# Mutating a minibinder against an Enterococcaceae transcobalamin-like domain

The target was the transcobalamin-like C-terminal domain-containing protein from Enterococcaceae.

Target sequence: MKKLNRLVLGATLIVTLAGCGAKDSQKTTESSESSAKVSIVLKEENKEFDSKEVSVKEDAVLYDVLKDNYNIEDTKGFITSIDGHKQDEKANKYWLYTINGKQAEKGVQETNVSDGDNVVFDLSKLD

Starting binder sequence: NEESEEEDEVYVRRNLPEVVRRLKRIIILLNGGEEAVEEFEELIDSLDYEERVRVVKALYRKSKKNAMGMVDLVEEFIAAQ

Modelled complex:
């Protein structure tokens, strides 16, 4: 018959619910980071067969962008297949790429992308 | 096979810096990592002139037929050091 009812009702219910209520919510951290929209075009012998625009972190590594969006096979760091379109060593046919119309000066693992980049991969003869 | 090897040697000797740049370019175009380019450069820089001509000729000849095979051959030359 003391003032127990008000204390027990308010404290125990809130404490028990609050103690259990925060158990699921620590999985994501949303940070404000720059993002980039990058256009990726895939061709075989100059014939386009895929085109995507992807959103990635600014300065993302091109290789990582490819792995996140396509089924990539590689050997010793050289790309051998993109989405089942395989190189052909006997025909000297390989995955070659350009960024913004310029031939690559670095491998995909050393190339960062920027917002508005247009990346073209073409499975073609290395003449 | 033999008939074109003498021609390739003359070409390589006359154009050695340019042929080396072409071979490096092939490694880059095949999306080779920075380590593959560095290993190639270290190999070439380690060779005296006559050895460099011999190695570059072999790589050049391979690259015309099989560009990835040329990359494999670079590794073979490195392992032989």
């Amino acid at each position: 018959m003391k003032k127990l009812n008000r204390l027990v009702l308010g404290a125990t219910l809130i404490v028990t619910l609050a103690g259990c209520g925060a158990k699921d919510s620590q999985k994501t951290t949303e940070s404000s980071e720059s993002s980039a929209k990058v256009s990726i075009v895939l061709k075989e012998e100059n014939k386009e067969f895929d085109s995507k625009e992807v959103s990635v972190k600014e300065d993302a590594v091109l290789y990582d962008v490819l792995k996140d969006n396509y089924n990539i096979e590689d050997t010793k760091g050289f790309i051998t297949s993109i989405d089942g379109h395989k190189q052909d060593e006997k025909a000297n046919k390989y995955w070659l790429y350009t960024i913004n119309g310029k031939q690559a000066e670095k491998g995909v693992q050393e190339t960062n992308v920027s917002d508005g980049d247009n990346v073209v991969f073409d499975l073609s003869k290395l003449d | 096979n033999e008939e074109s090897e003498e021609e390739d040697e003359v070409y390589v000797r006359r154009n050695l810096p340019e042929v080396v740049r072409r071979l490096k370019r092939i490694i880059i175009l095949l999306n080779g990592g920075e380590e593959a380019v560095e290993e190639f450069e270290e190999l070439i820089d380690s060779l005296d002139y006559e050895e460099r001509v011999r190695v570059v000729k072999a790589l050049y000849r391979k690259s015309k037929k099989n560009a990835m095979g040329m990359v494999d051959l670079v590794e073979e030359f490195i392992a032989a050091q």

Every structure and every verdict on binding here came from computation, and none was measured.

Mutant 1. With S63A, predicted binding to the target was diminished. The binder's S63, in helix 3, had only grazed the target's N92, yet the alanine version could not be placed on the target with confidence. So faint a contact did not explain the loss, although the serine hydroxyl may have helped shape the binder itself. The starting design remained the baseline.

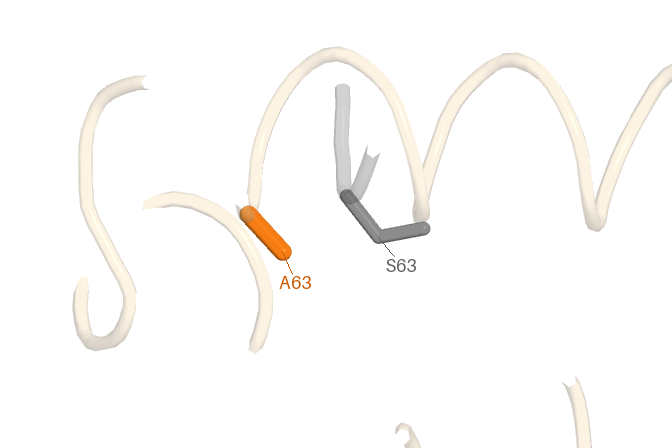
The binder's S63A, with the old side chain in gray and the new one in orange; target residues, blue in close-ups, are too distant to appear here. Each close-up shows one of several predicted models, with close polar atoms joined by dashes; the text counts only contacts that most of the models share.

Mutant 2. Summed up in two words, the prediction for G33P was far better. The glycine, in the loop after the binder's first helix, had made only glancing contact with the target's E110. Proline instead settled against the target's G77 and F78. Its ring offers a nonpolar surface suited to an aromatic neighbor and also restricts the backbone, so both packing and a stiffer loop may have helped. G33P was carried forward as the new baseline.

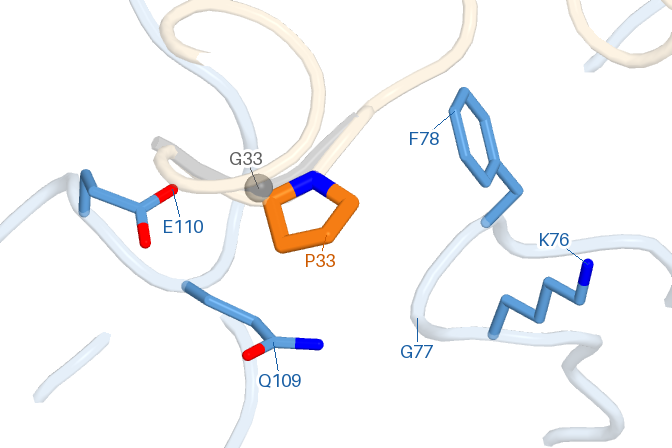
The binder's G33P beside target residues K76, G77, F78, Q109 and E110.

Mutant 3. The binder with E34K and A67K was a stronger predicted hit than the baseline. In the binder's loop, E34 had held a negative charge near the target's E110, and lysine kept the packing there without the like-charge pairing, though a backbone hydrogen bond was lost. In helix 4, A67 had rested on the target's Y94 and hydrogen-bonded through its backbone to N92 and Y94. K67 still touched Y94 and bonded to N92, but also reached the target's L126, lying against it and hydrogen-bonding to its backbone. Elsewhere, the binder's I26 left L126, while N66 lost its bond to Y94 and M68 its packing there. Better charge matching and longer reach were both plausible causes, and this mutant could not separate them. Both mutations joined G33P in the baseline.

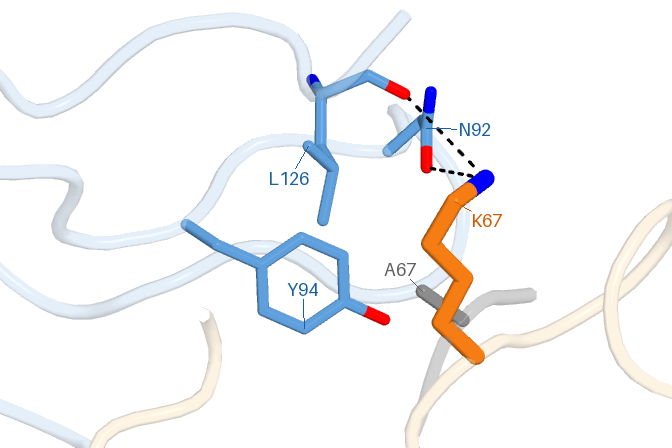
The binder's A67K with target residues N92, Y94 and L126.

Mutant 4. Next came K67P, and predicted affinity for the target worsened. Proline in helix 4 still lay against the target's Y94 and L126, but the hydrogen bonds to N92 and the L126 backbone were gone. The binder's M68 regained its packing against Y94, while its N66 lost the bond it made to the target's E89 in the baseline. Proline has no hydrogen to donate to such bonds, and nonpolar contact alone seemed a poor substitute. The baseline kept K67.

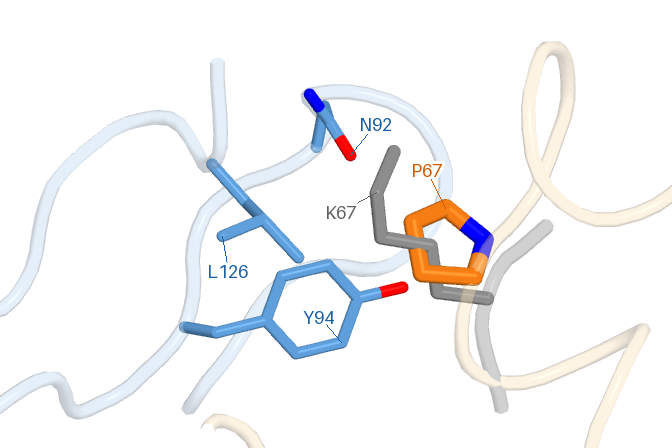
The binder's K67P with target residues N92, Y94 and L126.

Mutant 5. When K67N was applied to the binder, binding was predicted to go down sharply. Of the lysine's contacts, asparagine kept only the packing against the target's Y94, losing both N92 and L126. The backbone of the binder's neighboring M68 also lost its hydrogen bond to Y94. Being polar was apparently not enough at this position, probably because asparagine is too short to span the same partners. The mutation was dropped.

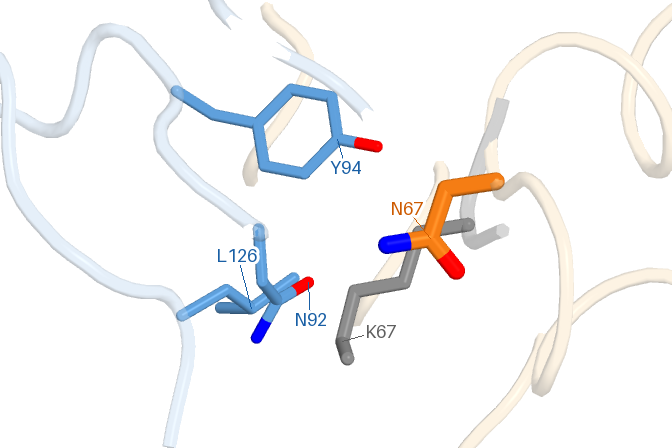
The binder's K67N with target residues N92, Y94 and L126.

Mutant 6. G32A and K34E, applied together, yielded a much looser predicted binder. The binder's loop residue G32 had only brushed the target's G77, F78 and Q109, whereas alanine pressed against F78. Glutamate at 34 recovered a backbone hydrogen bond to the target's E110 but again set two negative charges side by side. The binder's L29 gained contact with the target's Q103, and M68 lost its backbone bond to Y94. Repulsion, a crowded loop or both could have been responsible, and neither mutation was kept.

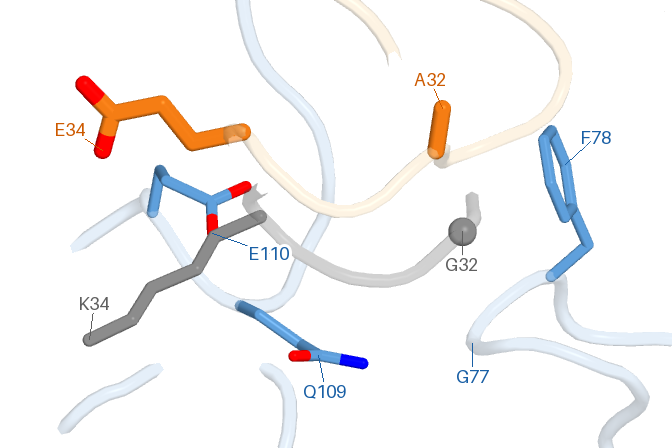
The binder's K34E and G32A with target residues G77, F78, Q109 and E110.

Mutant 7. In the presence of L30M and G32T, modelled binding appeared greatly diminished. L30, in the binder's first helix, had nestled against the target's F78 and Y94, with G32 skimming the surface nearby. The mutant gave no reliable bound structure, so there were no new contacts to read. Methionine is longer and more flexible than leucine, and threonine adds a branched side chain where there had been none, but the blame could not be assigned to either. The baseline stood.

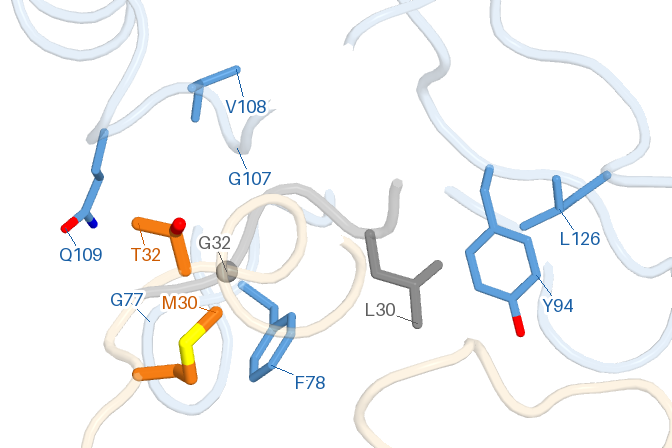
The binder's L30M and G32T, laid onto the baseline's pose, with target residues including G77, F78, Y94, Q109 and L126.

Mutant 8. In a word, the prediction for G32A alone was worse. The new methyl group again met the target's F78, and the binder's L29 and E75 gained packing against the target's Q103 and K76, respectively. These added contacts did not explain the decline. Glycine can adopt backbone angles that strain other residues, and the loop may have relied on that freedom. The drop was smaller than in mutant 6, suggesting that K34E had done harm of its own there. G32 stayed.

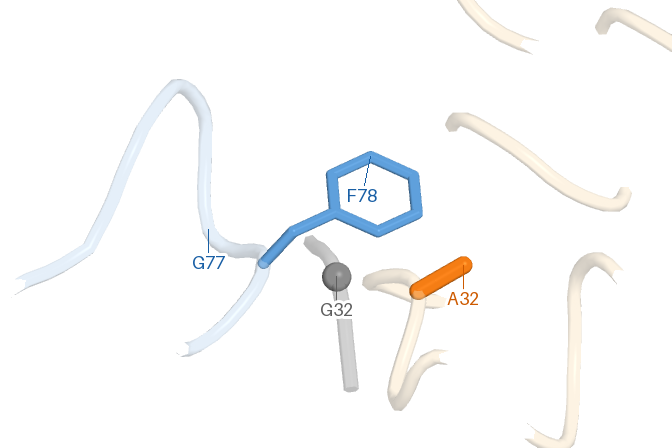
The binder's G32A with target residues G77 and F78.

Mutant 9. The binder with N31F was predicted to be a far weaker hit than the baseline. N31, just past the binder's first helix, had hydrogen-bonded to the backbone of the target's W95 and touched V108. Phenylalanine gave up that bond and spread across the target's I79, W95, L96, Y97, V108 and F121. Meanwhile, the binder's L29 came away from L126, and its N66 and M68 lost their bonds to E89 and Y94. The strand's backbone seemed to favor a small polar partner, and accommodating the ring may have disturbed the rest of the interface. N31 was retained.

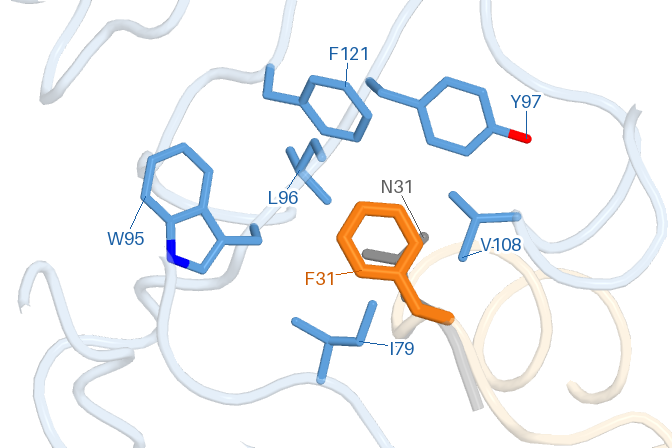
The binder's N31F among target residues I79, W95, L96, Y97, V108 and F121.

Mutant 10. N31Y and N66S went in together, and computed affinity worsened greatly. Both replaced loop asparagines had made hydrogen bonds, N31 to the target's W95 backbone and N66 to its E89. No trustworthy placement emerged for the mutant. Tyrosine may have been too bulky, as phenylalanine seemed to be, and serine may have been too short, but their effects could not be told apart. Neither was carried forward.

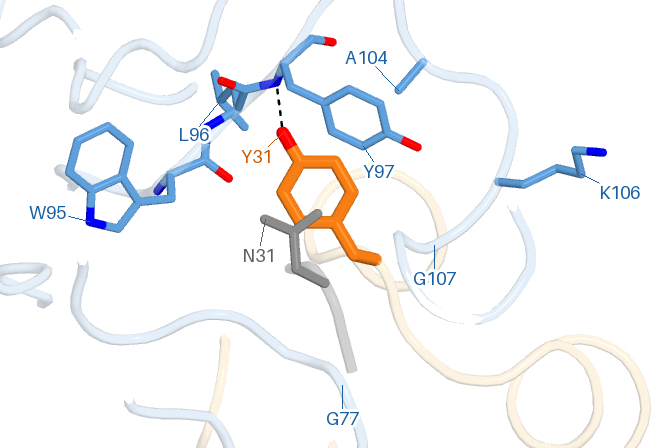
The binder's N31Y with target residues including W95, L96, Y97 and A104.

Mutant 11. Once N66L was applied, expected binding went down steeply. N66 sat in the loop leading into the binder's fourth helix, where it bonded to the target's E89. With leucine there, the bound arrangement became uncertain. Leucine is close to asparagine in size, but its side chain cannot hydrogen-bond, so the amide probably mattered, either to the target's acidic side chain or to the shape of the loop. The baseline was unchanged.

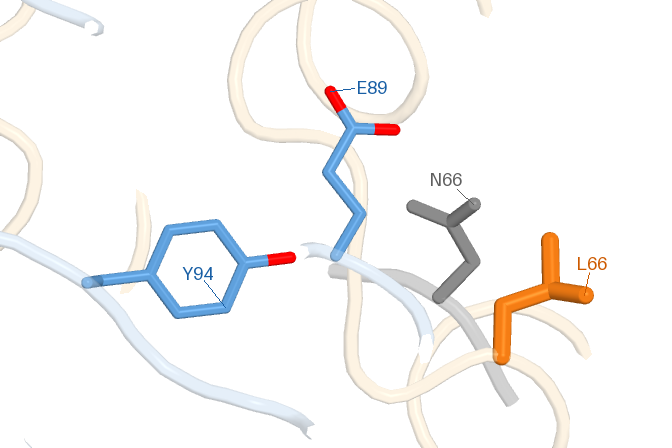
The binder's N66L, laid onto the baseline's pose, with target residues E89 and Y94.

Mutant 12. N66H yielded what was predicted to be a far looser binder. Histidine touched the target's E89 but did not reproduce the asparagine's hydrogen bond, and the binder's adjacent K67 lost its bond to the backbone of the target's L126. Histidine can donate hydrogen bonds in principle, so the position appeared to depend on asparagine's particular size and geometry as well as its polarity. N66 stayed in place.

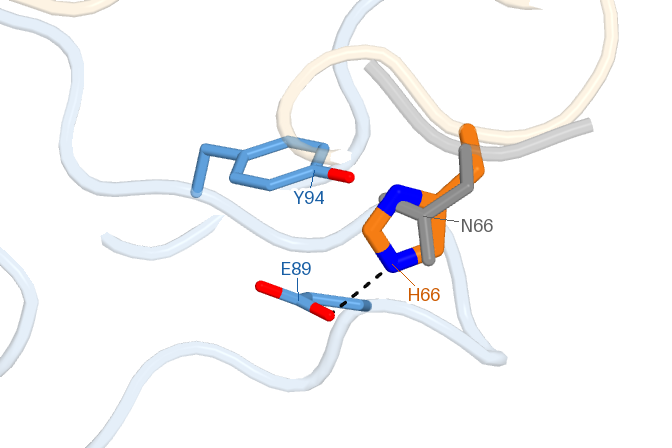
The binder's N66H with target residues E89 and Y94.

Mutant 13. With G32A and K67A present, predicted binding was greatly diminished. The binder's A32 leaned on the target's F78 as before. A67 returned to its original backbone bonds with the target's N92 and Y94 and still lay against Y94, but no longer reached L126. The binder's N66 switched its bond from E89 to Y94, and M68 regained packing there. Since G32A alone had cost less, the comparison suggested that lysine at 67 made a contribution of its own. Both mutations were set aside.

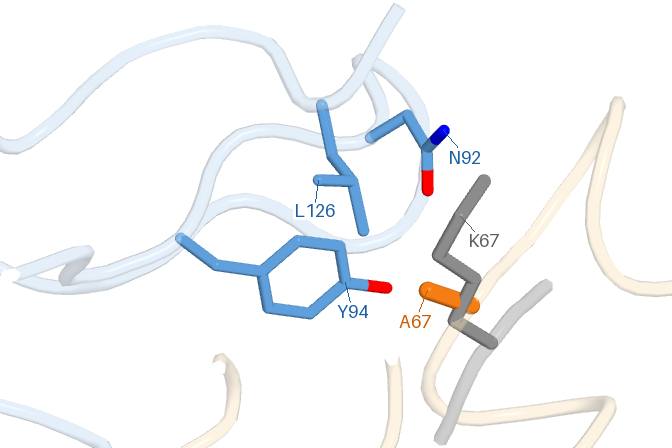
The binder's K67A with target residues N92, Y94 and L126.

Mutant 14. The one-word prediction for L30I was neutral. Isoleucine in the binder's first helix contacted the target's F78 and Y94 just as leucine had. The binder's N66 lost its hydrogen bond to the target's E89 at no evident cost, a hint that this bond alone did not account for the results at position 66. An aliphatic side chain of the same size seemed to serve the two aromatic rings about equally well. With nothing gained, the baseline kept L30.

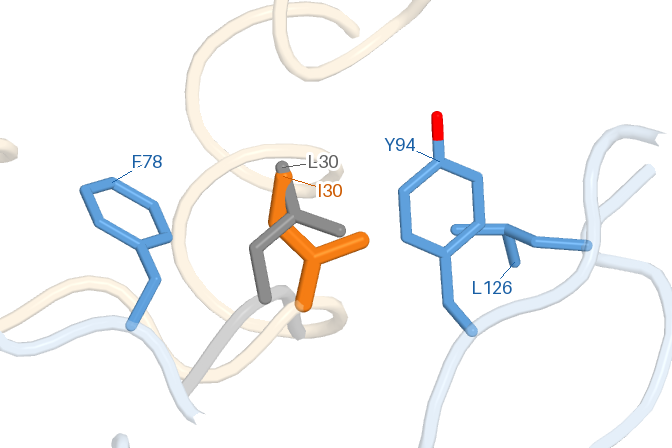
The binder's L30I with target residues F78, Y94 and L126.

Mutant 15. The binder with R25V came out as a weaker predicted hit than the baseline. From helix 1, R25 had hydrogen-bonded to the target's Q103 and to the backbone of A104. Valine made no lasting contact with the target. Arginine carries hydrogen-bond donors at the end of a long side chain, and a short nonpolar replacement presumably could neither reach this target loop nor bond to it. R25 was kept.

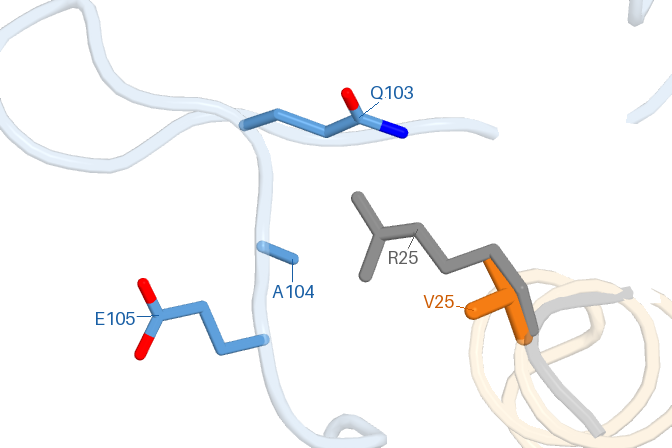
The binder's R25V with target residues Q103, A104 and E105.

Mutant 16. Next was P33D, and predicted affinity worsened by a wide margin. The binder's loop proline had rested against the target's G77 and F78, while the aspartate version had no dependable bound structure. A charged carboxylate is a poor match for an aromatic face, and aspartate also lacks proline's backbone constraint. Either reason would fit with glycine having fared much worse than proline here too. The baseline held on to P33.

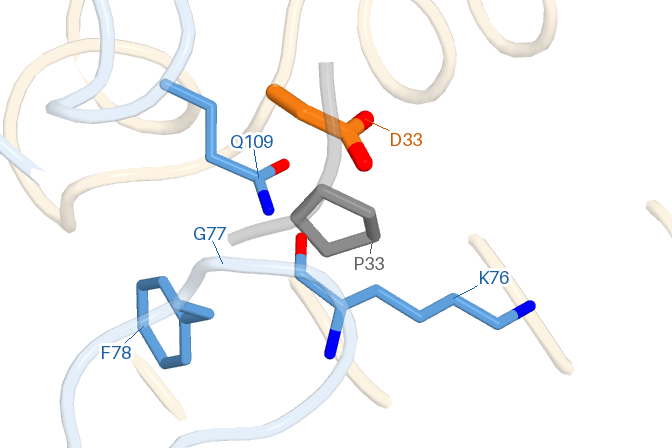
The binder's P33D with target residues K76, G77, F78 and Q109.

Mutant 17. When L30V was applied, computed binding went down a long way. Valine kept the leucine's contact with the target's F78 but lost Y94, and the binder shifted on the target. Its R25 left the A104 backbone and picked up L126 and the backbone of D127, its I26 replaced L29 against L126, and its N31 lost the bond to W95. Valine is only one carbon smaller than leucine or isoleucine, which suggested that bridging both aromatic rings helped hold the binder in position. The mutation was not kept.

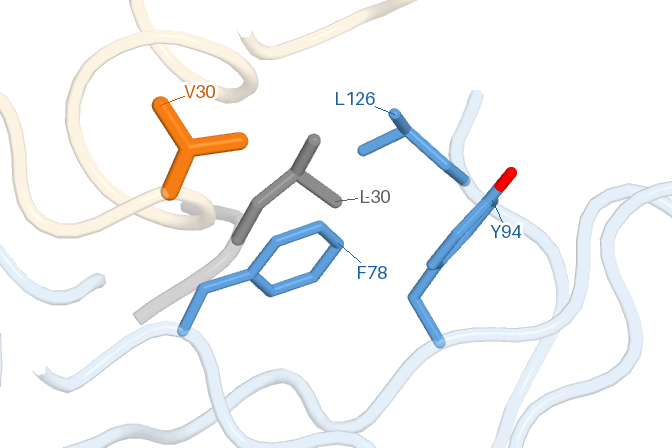
The binder's L30V with target residues F78, Y94 and L126.

The best design of the series was mutant 3, carrying G33P, E34K and A67K. It was predicted to bind far better than the start, and its interface was modelled with confidence.

Final binder sequence: NEESEEEDEVYVRRNLPEVVRRLKRIIILLNGPKEAVEEFEELIDSLDYEERVRVVKALYRKSKKNKMGMVDLVEEFIAAQ

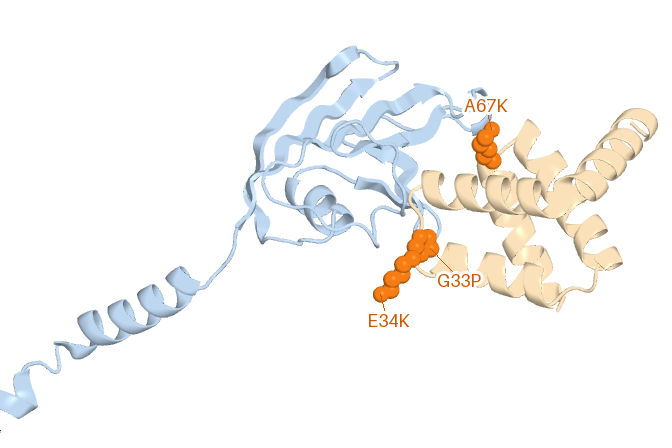
The final complex, with the target in pale blue, the binder in pale orange and the side chains from G33P, E34K and A67K as orange spheres.

Against this target, the predictions favored a binder that covered the target's F78 and Y94 with well-fitted nonpolar groups. Binder position 30 did best with leucine or isoleucine, which touched both rings, and position 33 with a proline against G77 and F78. The binder's A36, M68 and V71 also contacted F78, and its D72 and E75 formed salt bridges with the target's K76, although none of those positions was varied.

Around that patch, the predictions favored polar side chains of particular lengths. On the binder, these were arginine at 25 for the target's Q103 and A104, asparagine at 31 for the W95 backbone, asparagine at 66 near E89, and lysine at 67 spanning N92, Y94 and L126. They also preferred glycine at 32 and, judging from combined mutations, lysine over glutamate at 34, beside the target's E110. They argued against a side chain as small as valine at 30, an aromatic ring at 31, added bulk at 32, acidic residues at 33 or 34, leucine or histidine at 66, and shorter side chains at 25 or 67.